# Minibinder mutations at the HutX interface

The target was the heme utilization cytosolic carrier protein HutX from Desulfovibrionaceae.

Target sequence: MTASCCQTTETLGESIAEALREKKPVMLASLAERFGVSELEVARALPDEARAFAGKDAFDTVWQALASWENATFIMAHLGSVIEIKGKIPEGRHGHGYFNLSGGSGLGGHLKIDDLGHICFLSLPFMGLESHSVQFFNAAGTVLFSVYVGRENRQLIPAARESFFALREAVGTKDPS

Starting binder: QDAAEKRFEQALKENSDILDEEMAKRLRKDFEEFKRDFGGSKNDKLLEKFVAELIFFARHILN

Co-folded model of the target and the binder:
């Protein structure tokens, strides 16, 4: 299937490199739509310093770290809506293809992760400001949901930032193939 | 005339309490450049997606 809505002479990689050089936004969903590729393919095309990958078997280790952060932003896109919840990330339990979130934090429910295929640690600045997130992809390379390192007074919370990097070092790789 | 532009302008207005003048100017520049380069009737879906992501990131970073 060819991408009928995007017209560009540059490759995805060239477009990313140009945007980073010019400090323009590099955003997964827009680039995926523009180039007719998956969001995971966009993440793979990022420079090494902007991303690292883990397999689905790292989910529990990753989520345990997220749940230790004082504050984060949970993002889920659904049929054109974007739901954003700022606060504590709850712990959860596996059951029947879902990760069932415990109550008491504002974010709750059941994350459908039976098709989880990839996890990515993203470090992409926005408007010159440092930003870090963990992106969870299904096997097809579509983002299921994501968790961003939280902020207070526009500054990344230091403990969460350090936890993000420690987590990436512990479970991340440069090429998830 | 253009749904993505109306949505962008509305989003700037709705977030005026967290967007200072400098940041609103930078967002508008990014939107206008993207629209110039990739806008058009057959690119409406792309432009809508760009606006949604741009506003999300602005809210996340600044709020």
């Amino acid at each position: 299937m060819t991408a009928s809505c995007c017209q560009t002479t540059e490759t995805l990689g060239e477009s990313i490199a140009e945007a980073l050089r010019e400090k323009k936004p590099v955003m997964l969903a827009s680039l995926a739509e523009r180039f007719g590729v998956s969001e995971l393919e966009v993440a793979r095309a990022l420079p090494d310093e902007a991303r690292a990958f883990a397999g689905k078997d790292a989910f529990d280790t990753v989520w345990q770290a997220l749940a230790s952060w004082e504050n984060a932003t949970f993002i889920m896109a659904h049929l054109g809506s974007v739901i954003e919840i700022k606060g504590k990330i709850p712990e959860g339990r596996h059951g029947h293809g879902y990760f069932n979130l415990s109550g008491g934090s504002g974010l709750g429910g059941h994350l459908k992760i039976d098709d989880l295929g990839h996890i990515c640690f993203l470090s992409l600045p926005f408007m010159g400001l440092e930003s870090h997130s963990v992106q969870f992809f299904n096997a097809a390379g579509t983002v299921l949901f994501s968790v961003y390192v939280g902020r207070e007074n526009r500054q990344l919370i230091p403990a969460a930032r350090e936890s993000f990097f420690a987590l990436r070092e512990a479970v991340g790789t440069k090429d998830p193939s | 005339q253009d749904a993505a532009e109306k949505r962008f302008e509305q989003a700037l207005k709705e977030n005026s309490d967290i967007l200072d003048e400098e940041m609103a100017k930078r967002l508008r520049k990014d939107f206008e450049e993207f629209k110039r380069d990739f806008g058009g009737s057959k690119n409406d879906k792309l432009l809508e997606k760009f606006v949604a992501e741009l506003i999300f990131f602005a809210r996340h970073i600044l709020n």

All structures and binding effects here were computed, and only experiments could confirm them.

## Binder helices 2 and 3

Step 1, E33→P/F38→W, was predicted to destabilize the complex severely. In the starting design, binder E33 formed a salt bridge with target K24, and F38 rested against target R34. The mutant could not be placed reliably. Proline removes the charge and a backbone hydrogen-bond donor, so it may have disrupted helix 2, though tryptophan's bulk could also have contributed.

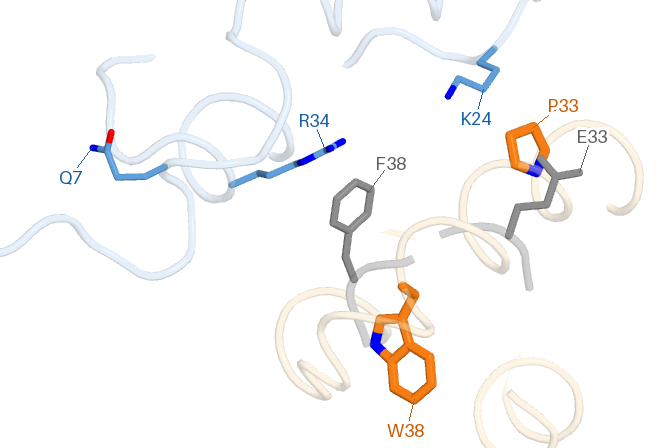
E33→P/F38→W beside target K24 and R34, with old side chains gray, new ones orange and target residues blue. Throughout, dashed lines are the polar contacts of just the one model drawn; a bond that most other predictions lack is treated as absent in the text.

Step 2, L46→H/H60→E, was expected to hurt greatly. On helix 3, L46 had lain against target E33 and R34, while H60 hydrogen-bonded to target T73 and touched Y148. No dependable binding mode emerged. Either a polar ring at 46 or a new negative charge near target E84 might have been responsible.

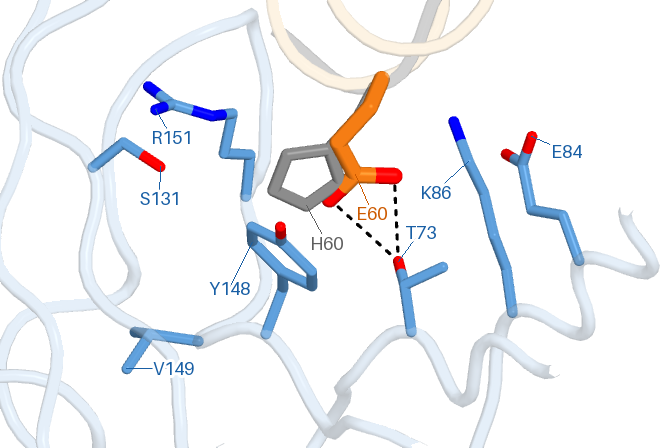
H60→E with target T73, E84, K86 and Y148.

For step 3, F38→Y/E53→Y/A58→I, the prediction was worse binding. Binder E53 had hydrogen-bonded to the backbone of target L28, A29 and S30, and to the S30 side chain, while A58 only grazed target F126. The mutant's position was uncertain. Tyrosine cannot reproduce a carboxylate's grip on backbone amides, a plausible cause, though enlarging residues 38 and 58 may also have mattered.

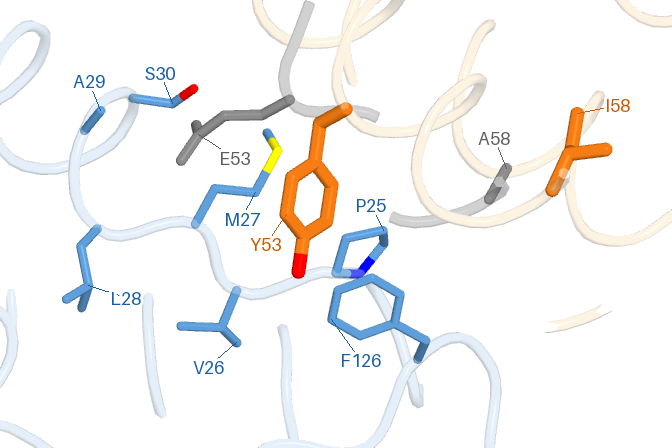
E53→Y/A58→I with target L28, A29, S30 and F126.

## The patch around target F126 and Y148

Step 4, F57→Y/R59→K, was predicted to be strongly deleterious. Binder F57 had nestled among target M27, F126 and Y148, and R59 had paired with target E84. Again the model gave no trustworthy arrangement. The added hydroxyl may have crowded the site, or lysine may have reached E84 less well. The starting design remained the incumbent.

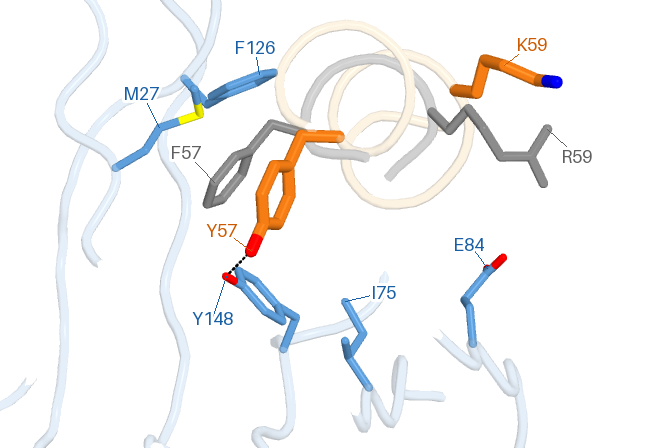
F57→Y/R59→K with target M27, E84, F126 and Y148.

Step 5, D30→Y/F57→Q, was predicted to stabilize the complex greatly and became the incumbent. Binder Y30 lay against target P25 as aspartate had, offering a ring where there had been a charge. Q57 gave up target M27, kept F126 and hydrogen-bonded to Y148. Binder F50 also reached target S30. Both the aromatic cover and the new polar partner could have helped, and their effects were not separated.

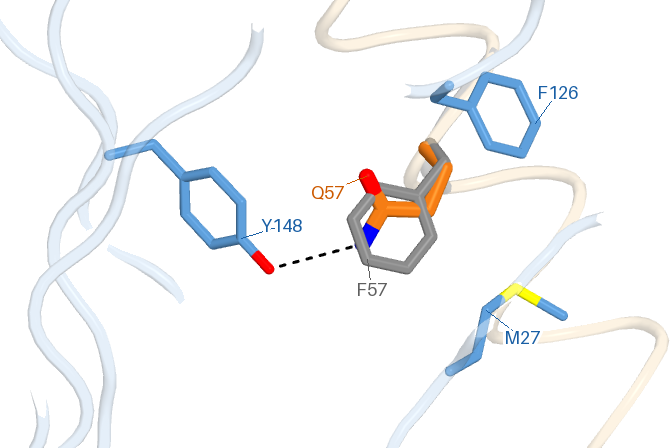
F57→Q with target M27, F126 and Y148.

Step 6, Q57→L/I61→V, was expected to hurt. L57 touched target M27, F126 and Y148, much as phenylalanine had, but could not hydrogen-bond to Y148. V61 kept isoleucine's contacts with target F126, L129 and R151. Elsewhere, binder F50 lost its packing with target S30, and L62 with target R154. The result suggested that the hydrogen bond at 57 was worth more than extra nonpolar contact.

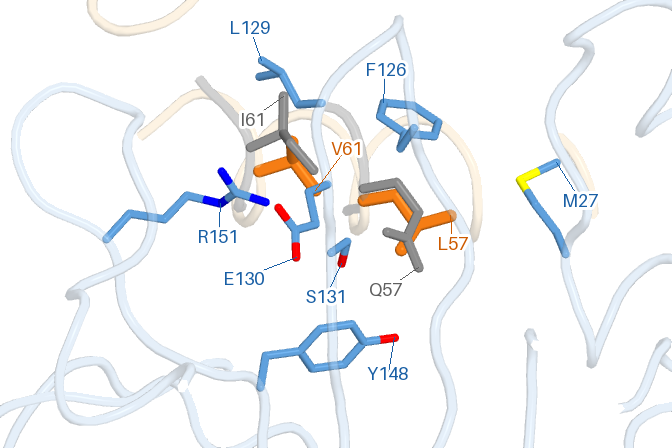
Q57→L/I61→V with target M27, F126, L129, Y148 and R151.

Step 7, R26→K/F56→T/I61→A, was predicted to be neutral, so the incumbent stayed. K26 loosened its contact with target M127. T56 kept target I75 and E84 but lost Y148, and A61 kept F126 and L129 but lost R151. Among other shifts, binder H60 gained a backbone hydrogen bond with target R151, and L62 reached L129. Neighbors may have compensated for the smaller side chains.

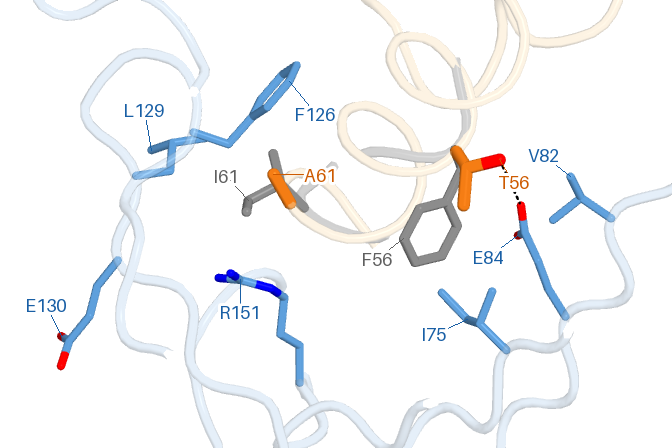
F56→T/I61→A with target I75, E84, F126, L129 and R151.

## The target helix from L28 to R34

The design from step 8, L46→I/L62→M/N63→F, was predicted to bind worse. I46 held target E33 and R34 but lost S30. M62 and F63 still touched target R154 and K86, respectively, but without their predecessors' backbone hydrogen bonds. Binder I18 also lost its backbone bond to R154. Weaker polar anchoring near the binder's C-terminus was one possible explanation.

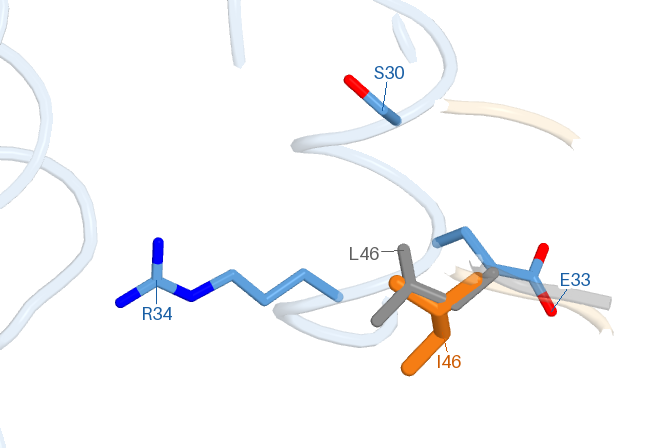
L46→I with target S30, E33 and R34.

Step 9, R26→K/F38→N, was expected to make little difference and was not kept. K26 stayed against target M127, and N38 added a hydrogen bond to its contact with target R34. Binder R36, however, came near the likewise positive target K24. An amide apparently served about as well as a ring beside R34.

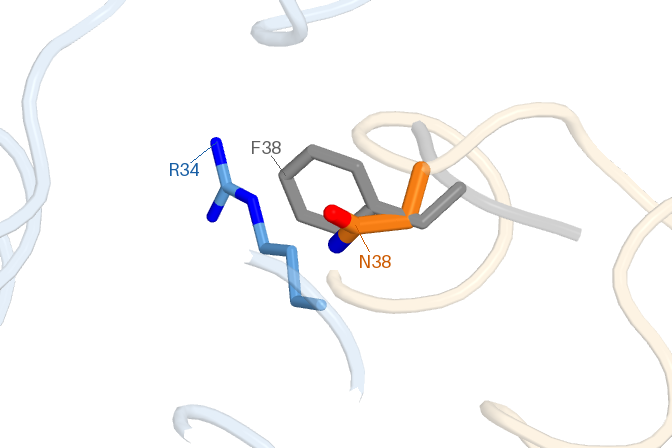
F38→N with target R34.

Step 10, R26→T/K49→F, was predicted to destabilize the complex. T26 still touched target M127. F49 remained against target E33 but lacked lysine's salt bridge, and binder F50 gained a backbone hydrogen bond with target S30. The ring had given up a charge pair without finding new partners, which may have been costly, as may threonine's poor fit to a helix.

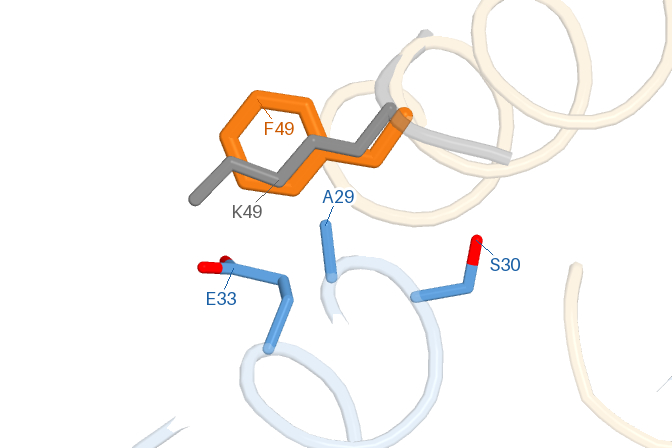
K49→F with target A29, S30 and E33.

A deleterious effect was predicted for step 11, L46→F/E53→R. F46 lost target S30. R53 formed a salt bridge with target E33 but abandoned the hydrogen bonds to L28, A29 and S30, while binder K45 lost its own bridge to E33. Binder H60 gained contacts with target T73, I75 and K86. Exposed amides at the start of a helix favor a negative partner, so the charge reversal was the likelier cause.

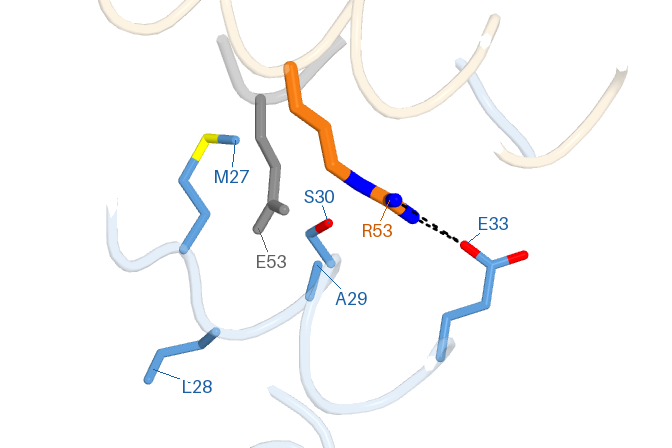
E53→R with target L28, A29, S30 and E33.

## The target strands and the loops bearing M127 and R154

Step 12, K49→I/F56→V, was expected to help, and it replaced the incumbent. I49 lost the salt bridge but spread across target A29, S30 and E33, unlike the earlier phenylalanine. V56 traded target E84 and Y148 for V82 while keeping I75, and binder Q57 now packed against Y148. Target K24 switched salt-bridge partners from binder E33 to D37. Compact branched side chains may have fitted both nonpolar patches better.

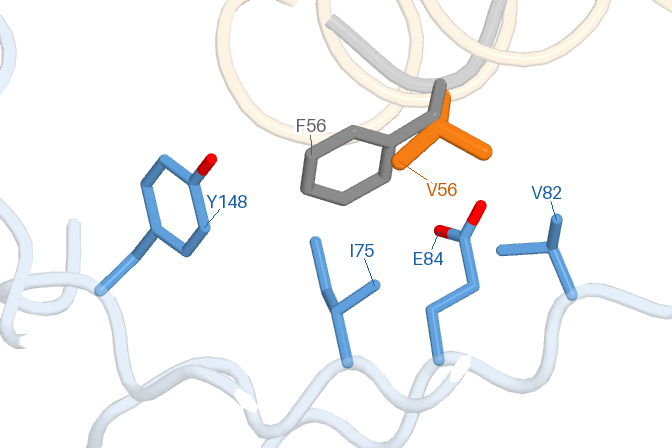
F56→V with target I75, V82, E84 and Y148.

With step 13, M23→E/H60→V/I61→V, the binder was predicted to bind better, and it became the incumbent. E23 kept methionine's contact with target M127 and added a salt bridge to R154. V60 lost the hydrogen bond to target T73, stayed against Y148 and made a backbone hydrogen bond with R151. V61 touched target F126, L129 and R151, while binder Q57 reached target M27. The new charge pair was a plausible contributor. Acceptance of V61 here also pointed toward L57 as the problem in step 6.

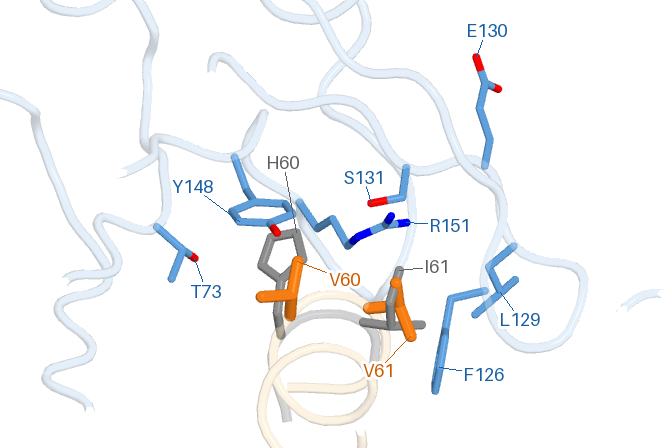
H60→V/I61→V with target T73, F126, L129, Y148 and R151.

## The edges of the site and target M27

Step 14, E33→D/F38→N, was predicted to be neutral and was set aside. Binder residue 33 only brushed target K24 with either side chain. N38 again hydrogen-bonded to target R34, and binder D37 regained its bridge to K24. These peripheral polar contacts seemed to add little.

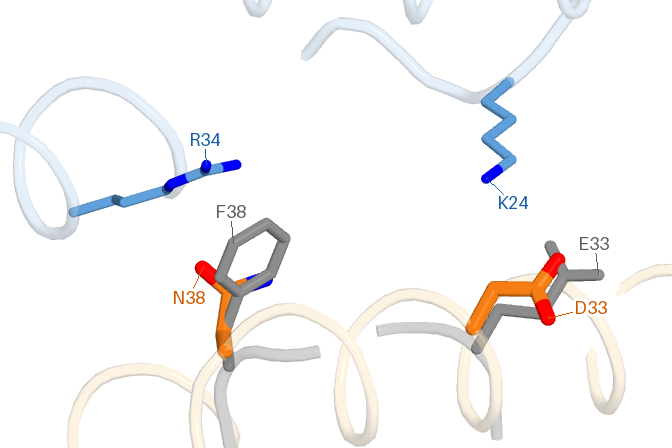
E33→D/F38→N with target K24 and R34.

Step 15, F50→Q/V61→L, was expected to hurt. F50 had packed against target M27, whereas Q50 only skimmed M27 and S30. L61 kept valine's partners, but binder Q57 lost M27, and V60 lost its backbone bond with target R151. Binder F34 now touched target P25 and M27, apparently without making up the loss. Poorer cover of methionine or a shift caused by leucine could have been responsible.

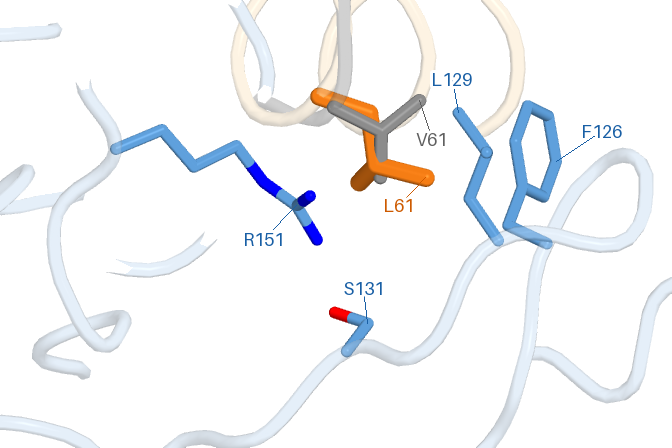
V61→L with target F126, L129 and R151.

Little change was expected from step 16, F38→N/N63→S, and the incumbent stood. N38 repeated its hydrogen bond to target R34. S63 preserved the backbone bond with target K86, an interaction that needed no asparagine side chain.

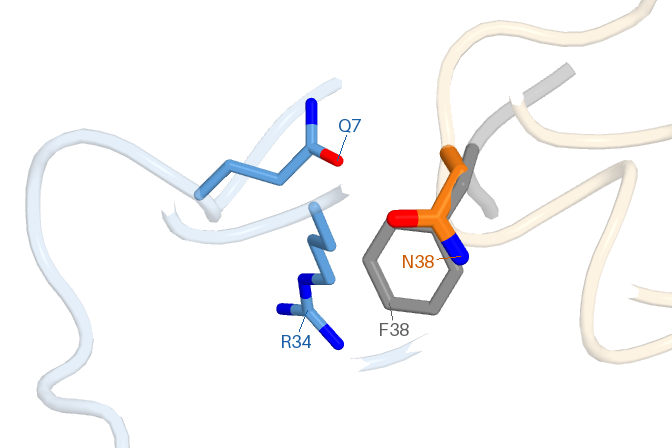
F38→N with target Q7 and R34.

Step 17, F38→N/A52→Q/V56→T, was predicted to be neutral and was not adopted. N38 behaved as before. A52 had lacked a persistent partner, whereas Q52 hydrogen-bonded to the backbone of target G80 and touched V82. T56 kept target I75 but lost V82, so the gain and loss may have canceled.

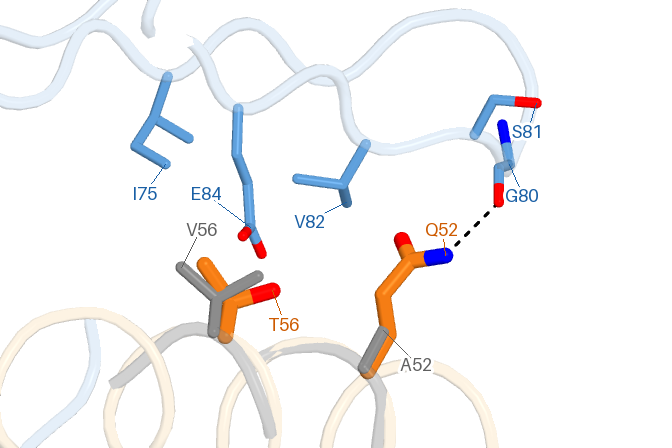
A52→Q/V56→T with target I75, G80 and V82.

## What the HutX surface favored

The best design came from step 13 and carried M23→E/D30→Y/K49→I/F56→V/F57→Q/H60→V/I61→V. It was predicted to bind far better than the start, with a confidently modeled interface.

Final binder: QDAAEKRFEQALKENSDILDEEEAKRLRKYFEEFKRDFGGSKNDKLLEIFVAELIVQARVVLN

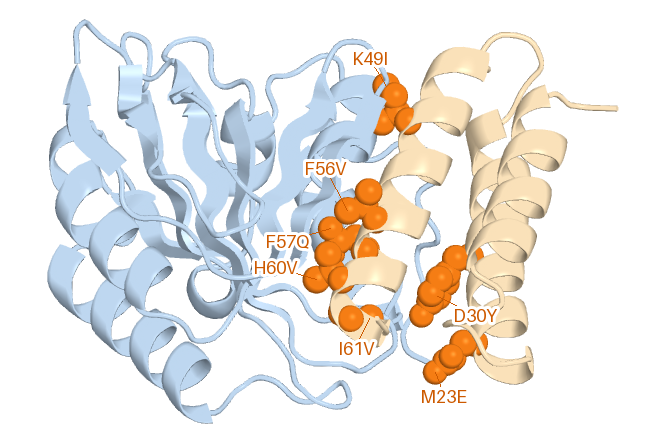
The final complex, with the target pale blue, the binder pale orange and side chains that differ from the start as orange spheres.

Every step changed several residues, so preferences at single positions were inferences. The predictions favored a binder built around helix 3, with glutamate at 53 meeting the target L28–S30 backbone and glutamine at 57 hydrogen-bonding to target Y148. Nonpolar binder residues L27, Y30, F50 and L54 covered the patch formed by target P25, M27, F126 and M127. Compact branched residues suited the flanks: isoleucine at 49 over target A29, and valines at 56, 60 and 61 against target I75, Y148 and L129, respectively.

At the rim, the favored design kept L46 against the target helix and paired binder E23 with target R154, K45 with target E33, and R59 with target E84. Binder position 38 tolerated asparagine, and 63 tolerated serine.

The predictions argued against replacing binder E53, against leucine or tyrosine at 57, and against glutamine in place of F50. Proline in helix 2, larger rings at 38, phenylalanine at 49, glutamate at 60 and replacements for L46 also appeared only in designs expected to bind worse.